# Tuning a minibinder against a fasciclin domain-containing protein

The target is a fasciclin domain-containing protein from Novosphingopyxis, possibly just one domain of it.

Target sequence: MKGAFLLMVGACALASCGGDPIEAGSGANAQPKDKDVVTPVVHEIKIVDALATLRQHPDFTIFADLVRRSGLTPRLTGKAPVTVFAPTDSAFDKLSEERRKALLDPAQRPALAAFVAAHILVGRASARDLSEAIRRAGQTGQPAQFRTLAGKVMTVTRTDLNTAGAPPAGEADVPEAVPSEATNELQVSEEGGGTSLVTATDMEATNGVVHALESVL

Starting binder, with 71 residues and three helices: SEAEREAIEAQREFIRLRRRAKLKLLGGDAAEKREAARLLEAYIAKYQHPRYREFRRELRELIRRLREAAQ

Predicted structure:
Amino acid sequence: MKGAFLLMVGACALASCGGDPIEAGSGANAQPKDKDVVTPVVHEIKIVDALATLRQHPDFTIFADLVRRSGLTPRLTGKAPVTVFAPTDSAFDKLSEERRKALLDPAQRPALAAFVAAHILVGRASARDLSEAIRRAGQTGQPAQFRTLAGKVMTVTRTDLNTAGAPPAGEADVPEAVPSEATNELQVSEEGGGTSLVTATDMEATNGVVHALESVL
Amino acid sequence: SEAEREAIEAQREFIRLRRRAKLKLLGGDAAEKREAARLLEAYIAKYQHPRYREFRRELRELIRRLREAAQ
């Protein structure tokens, strides 16, 4: 005997005659993800300065806080254009416990400032601008190089997927016609520091651009 | 409305607690990591409405990481 459920369906349609109901309450477990779910990563994004861009992004929580601790906030909130290679929060998981502790030590603030500054270039360099610089430098057998706010040289290259363990900067020569632009990822290396792949590009800011790194430099 | 005010406060508190948790994962000692996890649990207990389901999911993952790292 199945008539009870048929009435429920029909009654729902006809019950609208009374300006009811309250249907909202009965399916409380029903699909909140569509319209009622508050998500931590999505909101109406206005283009803002580079620091605010880092703060709005859920994956740059640590780096945004390190910028504040370093005293370099004015460099990311001013009018002069910048390019920020921001390590993701998971990039910091790769650091030793000793190095993590040192980043947060107030007595080592000058070292923190140098660390943060090593991730920042003067000027706006989109992924396209970086690719163009790589192509231009390659015409003379040179890597694309940029000076960071730390005063050190950052080298930007493309990595070949089949060259895990690629040679040091300056020796990375692509031996053949690899469809590099389609399959290669941008890689950044800091003089005397670390190397990282660029995992996301072109997060636009009013005063620059942010690129995501999977490792710290 | 009251629901809107609650959602704004829930989001603001979520962002603050997530930041604290990630910083304690970076450099906190074991006691600090356990305290950060307890604060996340308190948030989850307070904000149980289905609309906060994604907030709770993210914080549960952070709790797992904090407790594993605090061992």
């Amino acid at each position: 005997m199945k008539g009870a459920f048929l009435l429920m369906v029909g009654a729902c349609a006809l019950a609208s005659c009374g300006g009811d109901p309250i249907e909202a309450g009965s399916g409380a477990n029903a699909q909140p993800k569509d319209k009622d779910v508050v998500t931590p990563v999505v909101h109406e994004i206005k283009i803002v300065d580079a620091l605010a861009t880092l703060r709005q992004h859920p994956d740059f929580t640590i780096f945004a806080d390190l910028v504040r601790r370093s005293g370099l906030t004015p460099r990311l909130t001013g009018k002069a254009p910048v390019t920020v290679f921001a390590p993701t929060d998971s990039a910091f998981d790769k650091l030793s416990e000793e190095r993590r502790k040192a980043l947060l030590d107030p007595a080592q603030r000058p070292a923190l400032a140098a660390f943060v500054a090593a991730h920042i270039l003067v000027g706006r360099a989109s992924a396209r601008d970086l690719s163009e610089a790589i192509r231009r430098a390659g015409q003379t057998g040179q890597p694309a190089q940029f000076r960071t706010l730390a005063g050190k040289v950052m080298t930007v290259t493309r990595t070949d997927l089949n060259t895990a363990g690629a040679p040091p900067a300056g020796e990375a020569d692509v031996p053949e016609a690899v469809p590099s632009e389609a399959t290669n990822e941008l890689q950044v290396s800091e003089e005397g520091g670390g190397t990282s792949l660029v995992t996301a590009t072109d997060m636009e800011a009013t005063n620059g651009v942010v690129h995501a790194l999977e490792s710290v430099l | 409305s009251e629901a809107e005010r609650e959602a704004i406060e829930a989001q603001r508190e979520f962002i603050r607690l997530r930041r604290r948790a990630k910083l304690k994962l970076l450099g906190g000692d074991a006691a600090e990591k356990r305290e950060a996890a307890r604060l996340l649990e308190a948030y989850i207990a307070k904000y149980q409405h289905p609309r906060y389901r994604e907030f709770r999911r993210e914080l549960r993952e952070l709790i797992r990481r904090l407790r594993e790292a605090a061992q």

The target's site includes a hydrophobic patch (Ile62, Phe92, Leu104), the basic Arg100 and several acidic residues (Asp65, Asp89, Asp93, Glu97). It also takes in Pro58, Thr61 and a loop containing Val37 to Pro40.

All structures and binding effects described here are computed, not measured. Each step alters the parent, meaning the best design so far.

## Step 1: lysine 22 to arginine

Q: On binder helix 1, Lys22 forms a salt bridge with target Asp89, hydrogen-bonds to the Pro58 backbone and rests against Thr61 and Asp89. What does arginine do here?

A: It brings a large predicted loss, and the parent stays. The variant cannot be placed reliably on the target. Since the charge is unchanged, the bulkier guanidinium tip may be a poor fit.

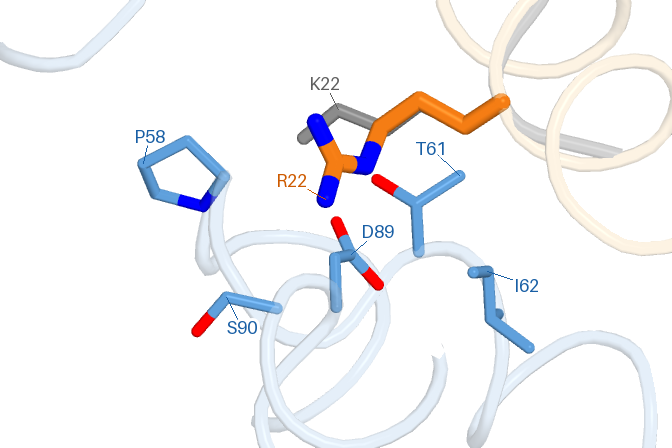
Lysine 22 to arginine, overlaid on the parent's pose, with the old side chain gray, the new one orange and target Pro58, Thr61 and Asp89 blue. Only one of the repeated predictions is pictured each time, with dashes for its possible hydrogen bonds; the description keeps to bonds found in a majority of the models.

## Step 2: lysine 33 to arginine, glutamate 54 to aspartate

Q: Binder Lys33, on helix 2, has no lasting target contact, while Glu54, on helix 3, grazes target Val37, Val38 and Thr39. Do these charge-preserving replacements matter?

A: Predicted affinity rises, and both are carried forward. Arg33 forms a salt bridge with target Glu97, despite lying near the like-charged Arg100, while Asp54 only skims the loop. The bridge is a plausible cause, but neither replacement is tested alone.

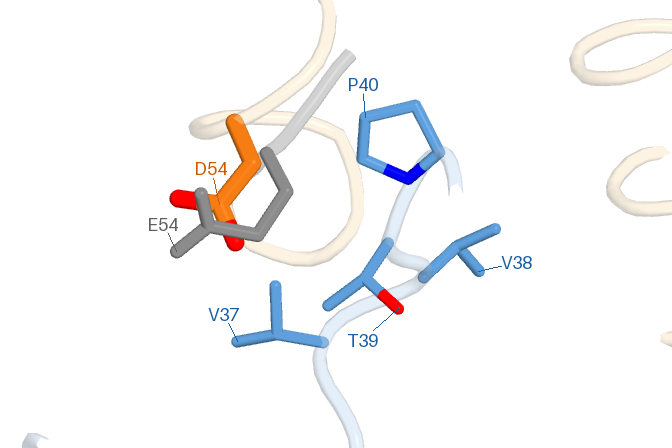
Glutamate 54 to aspartate beside target Val37, Val38, Thr39 and Pro40.

## Step 3: arginine 20 to glutamate

Q: Arg20, on binder helix 1, has no regular partner on the target. What follows from reversing its charge?

A: The modelled interaction gets stronger, and Glu20 joins the parent. It has no partner either, so contacts do not explain the gain.

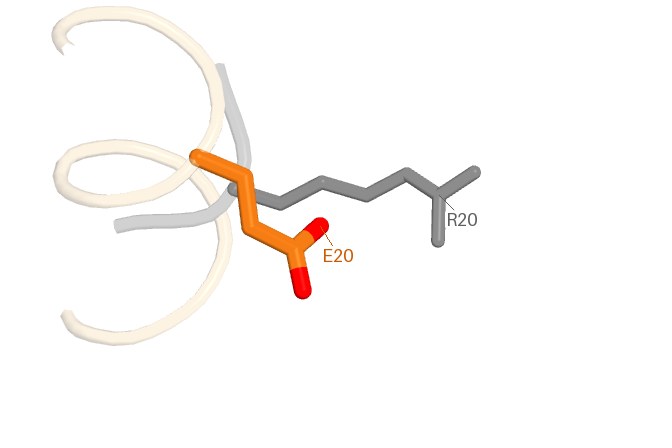
Arginine 20 to glutamate, with no target residue near enough to draw.

## Step 4: lysine 22 to isoleucine

Q: Binder Lys22 engages target Pro58, Thr61 and Asp89. How does a branched, nonpolar side chain fare there?

A: Predicted affinity falls sharply, so lysine stays. No dependable binding arrangement emerges. Isoleucine can supply neither the salt bridge nor the side-chain hydrogen bond, which probably contributes.

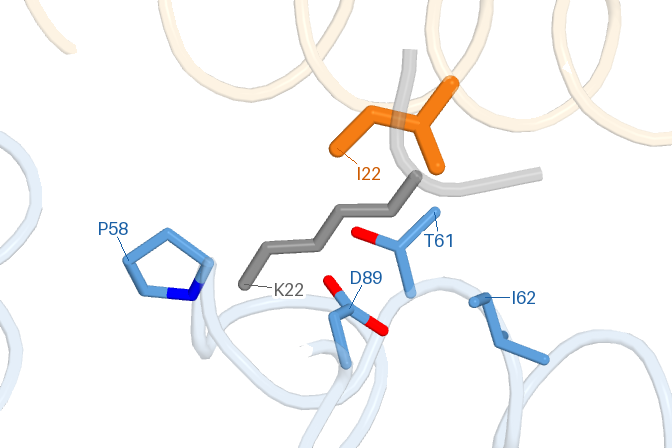
Lysine 22 to isoleucine near target Pro58, Thr61 and Asp89.

## Step 5: arginine 19 to glutamine

Q: In this parent, Arg19 on helix 1 lies against target Thr61 and forms a salt bridge with Asp65. What happens with a neutral amide?

A: The modelled interaction gets much weaker, and arginine is retained. Gln19 still meets Thr61 but lacks the bridge, suggesting that positive charge near Asp65 matters.

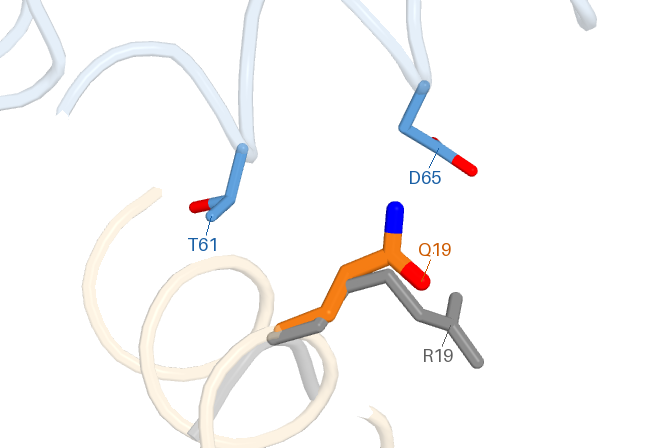
Arginine 19 to glutamine with target Thr61 and Asp65.

## Step 6: glutamine 11 to asparagine, leucine 25 to isoleucine

Q: On binder helix 1, Gln11 brushes target Pro40 and Leu25 brushes Arg100. What comes of shortening one and moving the other's branch point?

A: The pair gives a predicted loss and is dropped. Asn11 loses its light contact, while Ile25 keeps its own. The binder shifts, separating its loop residues Arg51 and Tyr52 from target Val38. That may be the cost, though either replacement could be responsible.

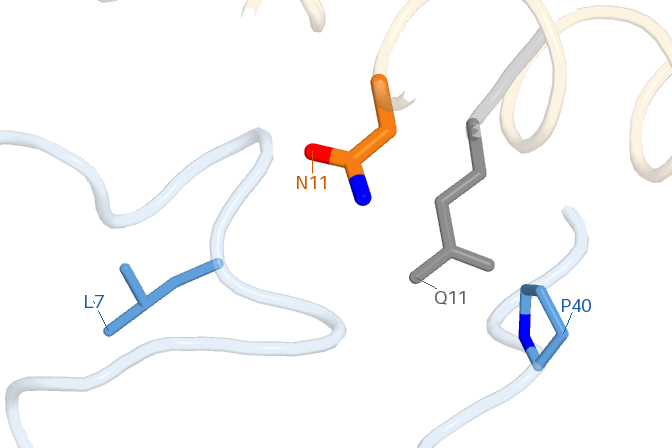
Glutamine 11 to asparagine with target Leu7 and Pro40.

## Step 7: arginine 18 to phenylalanine, arginine 51 to threonine

Q: Binder Arg18, on helix 1, just reaches target Pro58. In the binder's loop, Arg51 leans on target Val38, and their backbones share a hydrogen bond. What if both arginines are replaced?

A: A large predicted loss follows, leaving the parent unchanged. Phe18 grazes Pro58 and Thr61, while Thr51 bonds to the Val38 backbone and contacts Val38 through Pro40. However, the binder moves, its Lys22 loses the Pro58 hydrogen bond and its Tyr52 leaves Val38. These indirect changes may outweigh the added packing, with neither replacement singled out.

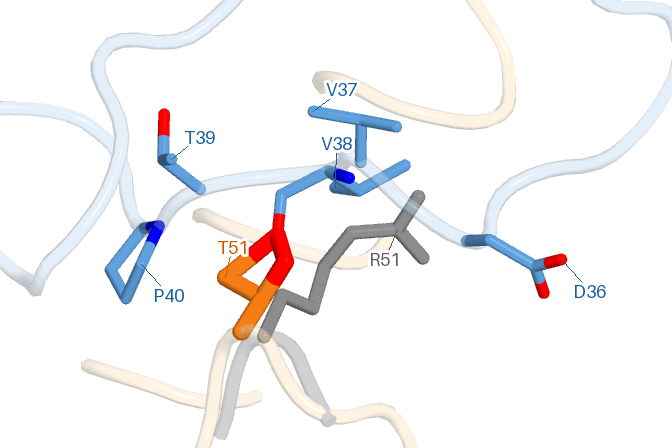
Arginine 51 to threonine along target Asp36 to Pro40, with the parent overlaid on the new pose.

## Step 8: leucine 26 to phenylalanine

Q: Leu26, on binder helix 1, sits against target Ile62, Phe92, Arg100 and Leu104, and its backbone hydrogen-bonds to Arg100. How does an aromatic ring compare?

A: Predicted affinity rises greatly, and Phe26 enters the parent. It keeps the same partners while the binder resettles, bringing its Leu23 against target Thr61. Binder Lys22 stops packing against Asp89 but retains the salt bridge. The larger, flat ring probably covers the hydrophobic patch more fully.

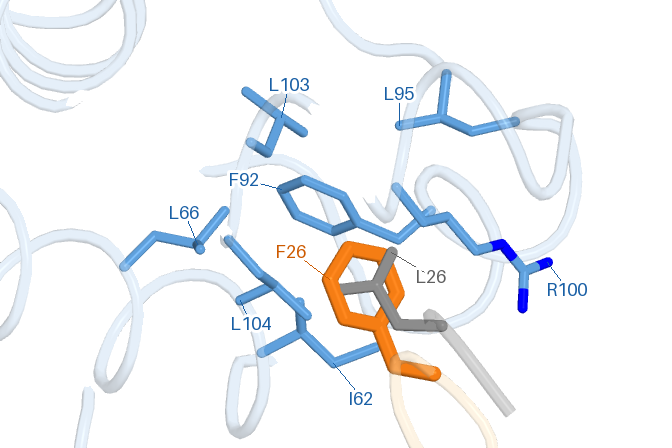
Leucine 26 to phenylalanine among target Ile62, Phe92, Arg100 and Leu104.

## Step 9: arginine 18 to isoleucine, phenylalanine 55 to asparagine

Q: Binder Arg18 lightly contacts target Pro58, and Phe55, on helix 3, rests on target Pro40. What if the first becomes nonpolar and the second polar?

A: The modelled interaction gets weaker, so neither is kept. The binder shifts, and neither new residue holds a target contact. The lost contacts may contribute, but this step cannot separate their effects.

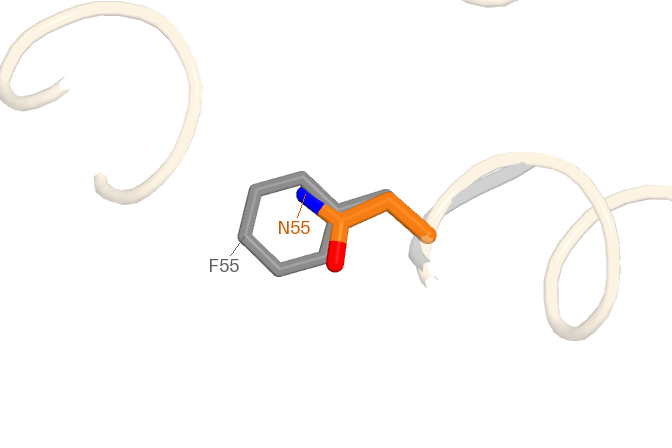
Phenylalanine 55 to asparagine, with the parent overlaid on the new pose and no target residue close enough to show.

## Step 10: phenylalanine 55 to tyrosine

Q: The ring of binder Phe55 lies on target Pro40. What does adding a hydroxyl do?

A: Predicted affinity is about the same, and the parent stands. The binder repositions and Tyr55 has no consistent contact, suggesting that packing against Pro40 contributes little.

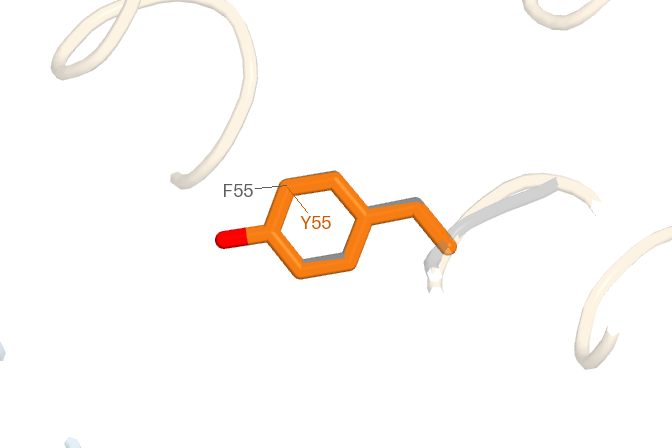
Phenylalanine 55 to tyrosine, with the parent overlaid on the new pose and no target residue within drawing range.

## Step 11: lysine 22 to leucine

Q: Binder Lys22 still links to target Pro58 and Asp89 and lies against Thr61. How does leucine fare in the current parent?

A: Predicted affinity falls, and lysine remains. Leu22 keeps only the Thr61 contact. As the binder shifts, its Arg18 bonds to the Pro58 backbone and its Asp54 meets Val37, perhaps compensating in part. Together, the arginine, isoleucine and leucine results suggest that both charge and shape matter here.

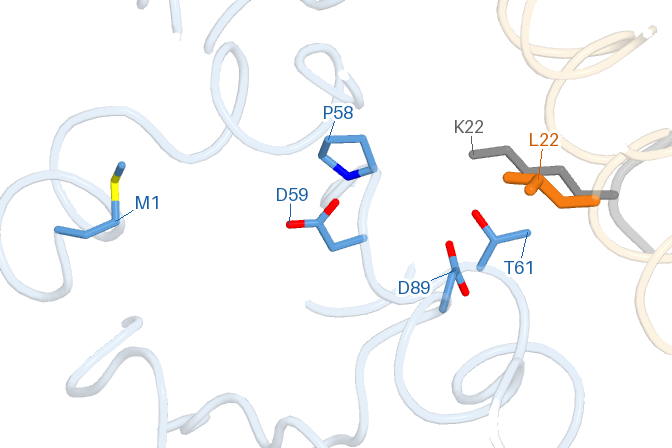
Lysine 22 to leucine near target Pro58, Asp59, Thr61 and Asp89.

## Step 12: phenylalanine 55 to serine

Q: What happens when binder Phe55, resting on target Pro40, becomes small and polar?

A: The modelled interaction is essentially unchanged, and serine is not adopted. The binder moves and Ser55 makes no lasting contact. The ring again looks dispensable, hinting that the loss in step 9 involves Ile18 or something particular to asparagine.

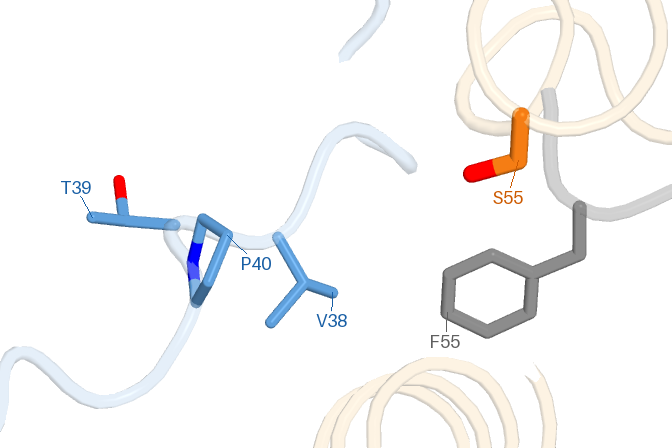
Phenylalanine 55 to serine beside target Val38, Thr39 and Pro40.

## Step 13: glutamine 11 to tryptophan, glutamate 58 to arginine

Q: Binder Gln11 now grazes target His43, while Glu58, on binder helix 3, has no stable contact. What do a large ring and a charge reversal bring?

A: They bring a predicted loss and are discarded. Trp11 lies on target Leu7, and Arg58 skims target Gly19. In the shifted binder, Ala7 packs against Val38 and Lys22 against Asp89, but Phe26 loses its backbone bond to Arg100. The pair may draw the binder away from a more favorable seat.

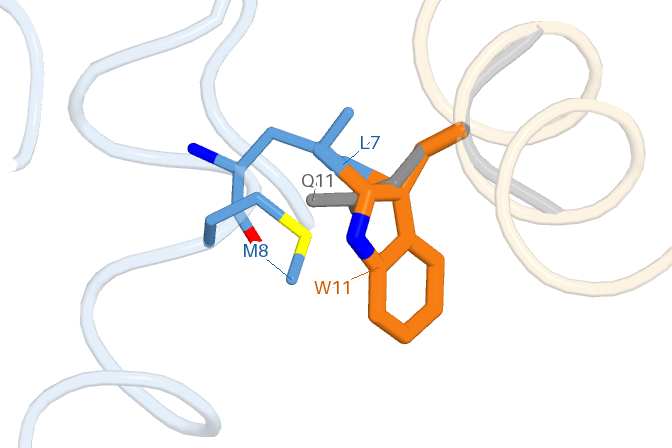
Glutamine 11 to tryptophan near target Leu7 and Met8, with the parent overlaid on the new pose.

## Step 14: aspartate 54 to glutamine

Q: Binder Asp54 only brushes target Val37. What is the effect of a longer, neutral side chain?

A: Predicted affinity holds roughly level, so Asp54 stays. Gln54 settles against Val37 as the binder shifts, but that contact apparently brings little net benefit.

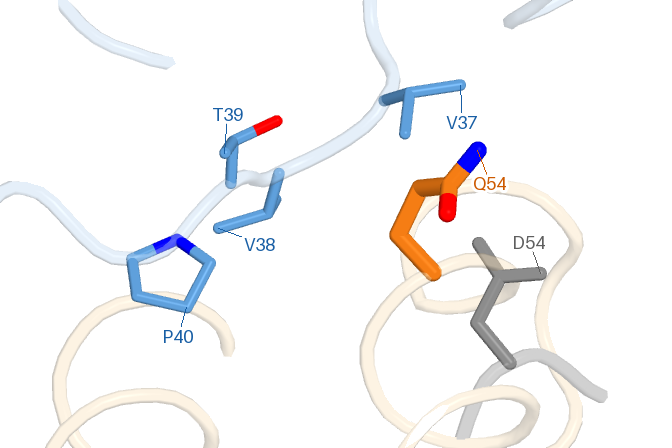
Aspartate 54 to glutamine along target Val37 to Pro40.

## Step 15: arginine 65 to glutamate

Q: Arg65, on binder helix 3, forms a salt bridge with target Asp93. How does the opposite charge fare?

A: Predicted affinity falls steeply, and arginine is kept. The bridge disappears, as does the backbone bond from binder Phe26 to Arg100. Glu65 finds no partner and is probably repelled by Asp93.

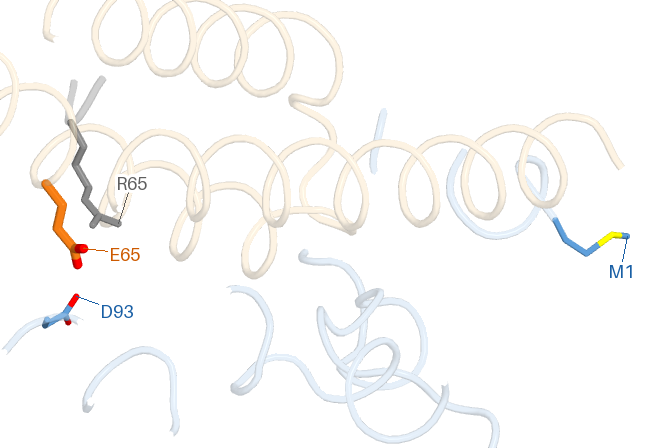
Arginine 65 to glutamate with target Met1 and Asp93.

## Step 16: phenylalanine 26 to tryptophan

Q: Binder Phe26 contacts target Ile62, Phe92, Arg100 and Leu104. What does a still larger ring do?

A: The modelled interaction gets weaker, and Phe26 remains. Trp26 keeps those contacts and adds a hydrogen bond to the Phe92 backbone, but the binder moves and its Arg33 loses the bridge to Glu97. The indole may be too large to fit without disturbing nearby interactions.

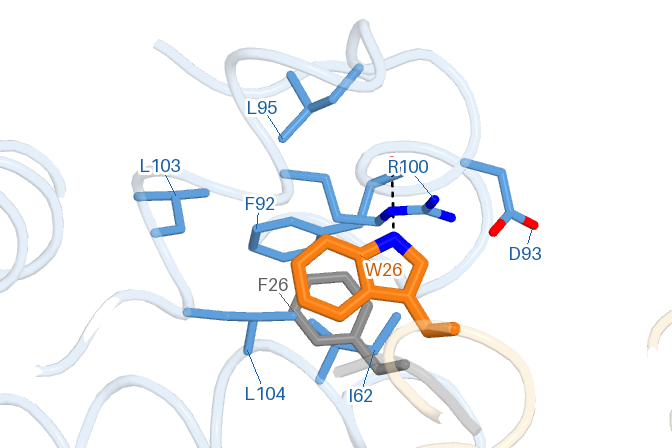
Phenylalanine 26 to tryptophan among target Ile62, Phe92, Arg100 and Leu104.

## Step 17: isoleucine 15 to glutamate

Q: Ile15, on binder helix 1, makes no persistent target contact. Does an acidic residue there change anything?

A: There is no clear predicted gain or loss, and the parent is retained. Glu15 also lacks a partner. The binder shifts and its Phe26 loses the backbone bond to Arg100, so that bond may not be essential.

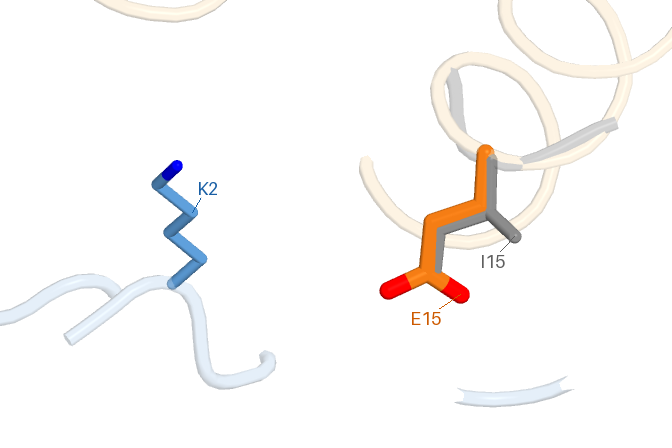
Isoleucine 15 to glutamate near target Lys2, with the parent overlaid on the new pose.

## What this target wants from a binder

The best design combines arginine 20 to glutamate, leucine 26 to phenylalanine, lysine 33 to arginine and glutamate 54 to aspartate. It shows a large predicted gain over the start, with a confidently modelled interface.

Final sequence: SEAEREAIEAQREFIRLRREAKLKLFGGDAAERREAARLLEAYIAKYQHPRYRDFRRELRELIRRLREAAQ

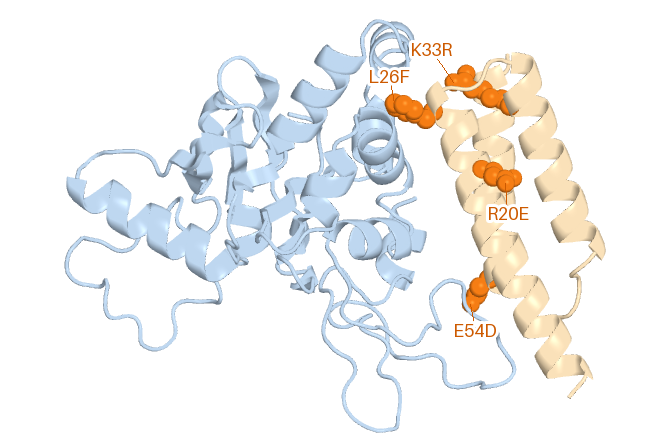
The final complex, with the target pale blue, the binder pale orange and side chains that differ from the start as orange spheres.

The predictions favor phenylalanine at binder position 26, on the target's hydrophobic patch, over both the smaller leucine and the larger tryptophan. They also favor positive binder side chains facing the target's acids: Lys22 at Asp89, Arg65 at Asp93, and Arg19 against Thr61, although its bridge to Asp65 is absent from the final model. Arg33 pairs with Glu97, but its benefit is seen only together with Asp54. Glu20 is favored for reasons the contacts do not reveal.

Other binder positions look more forgiving: 15 tolerates glutamate, 54 glutamine, and 55 tyrosine or serine. The predictions argue against replacing Lys22, even with arginine, neutralizing Arg19 or reversing the charge of Arg65. They also discourage adding contacts at the expense of existing ones, since a side chain that touches more of the target can still leave the modelled interaction weaker.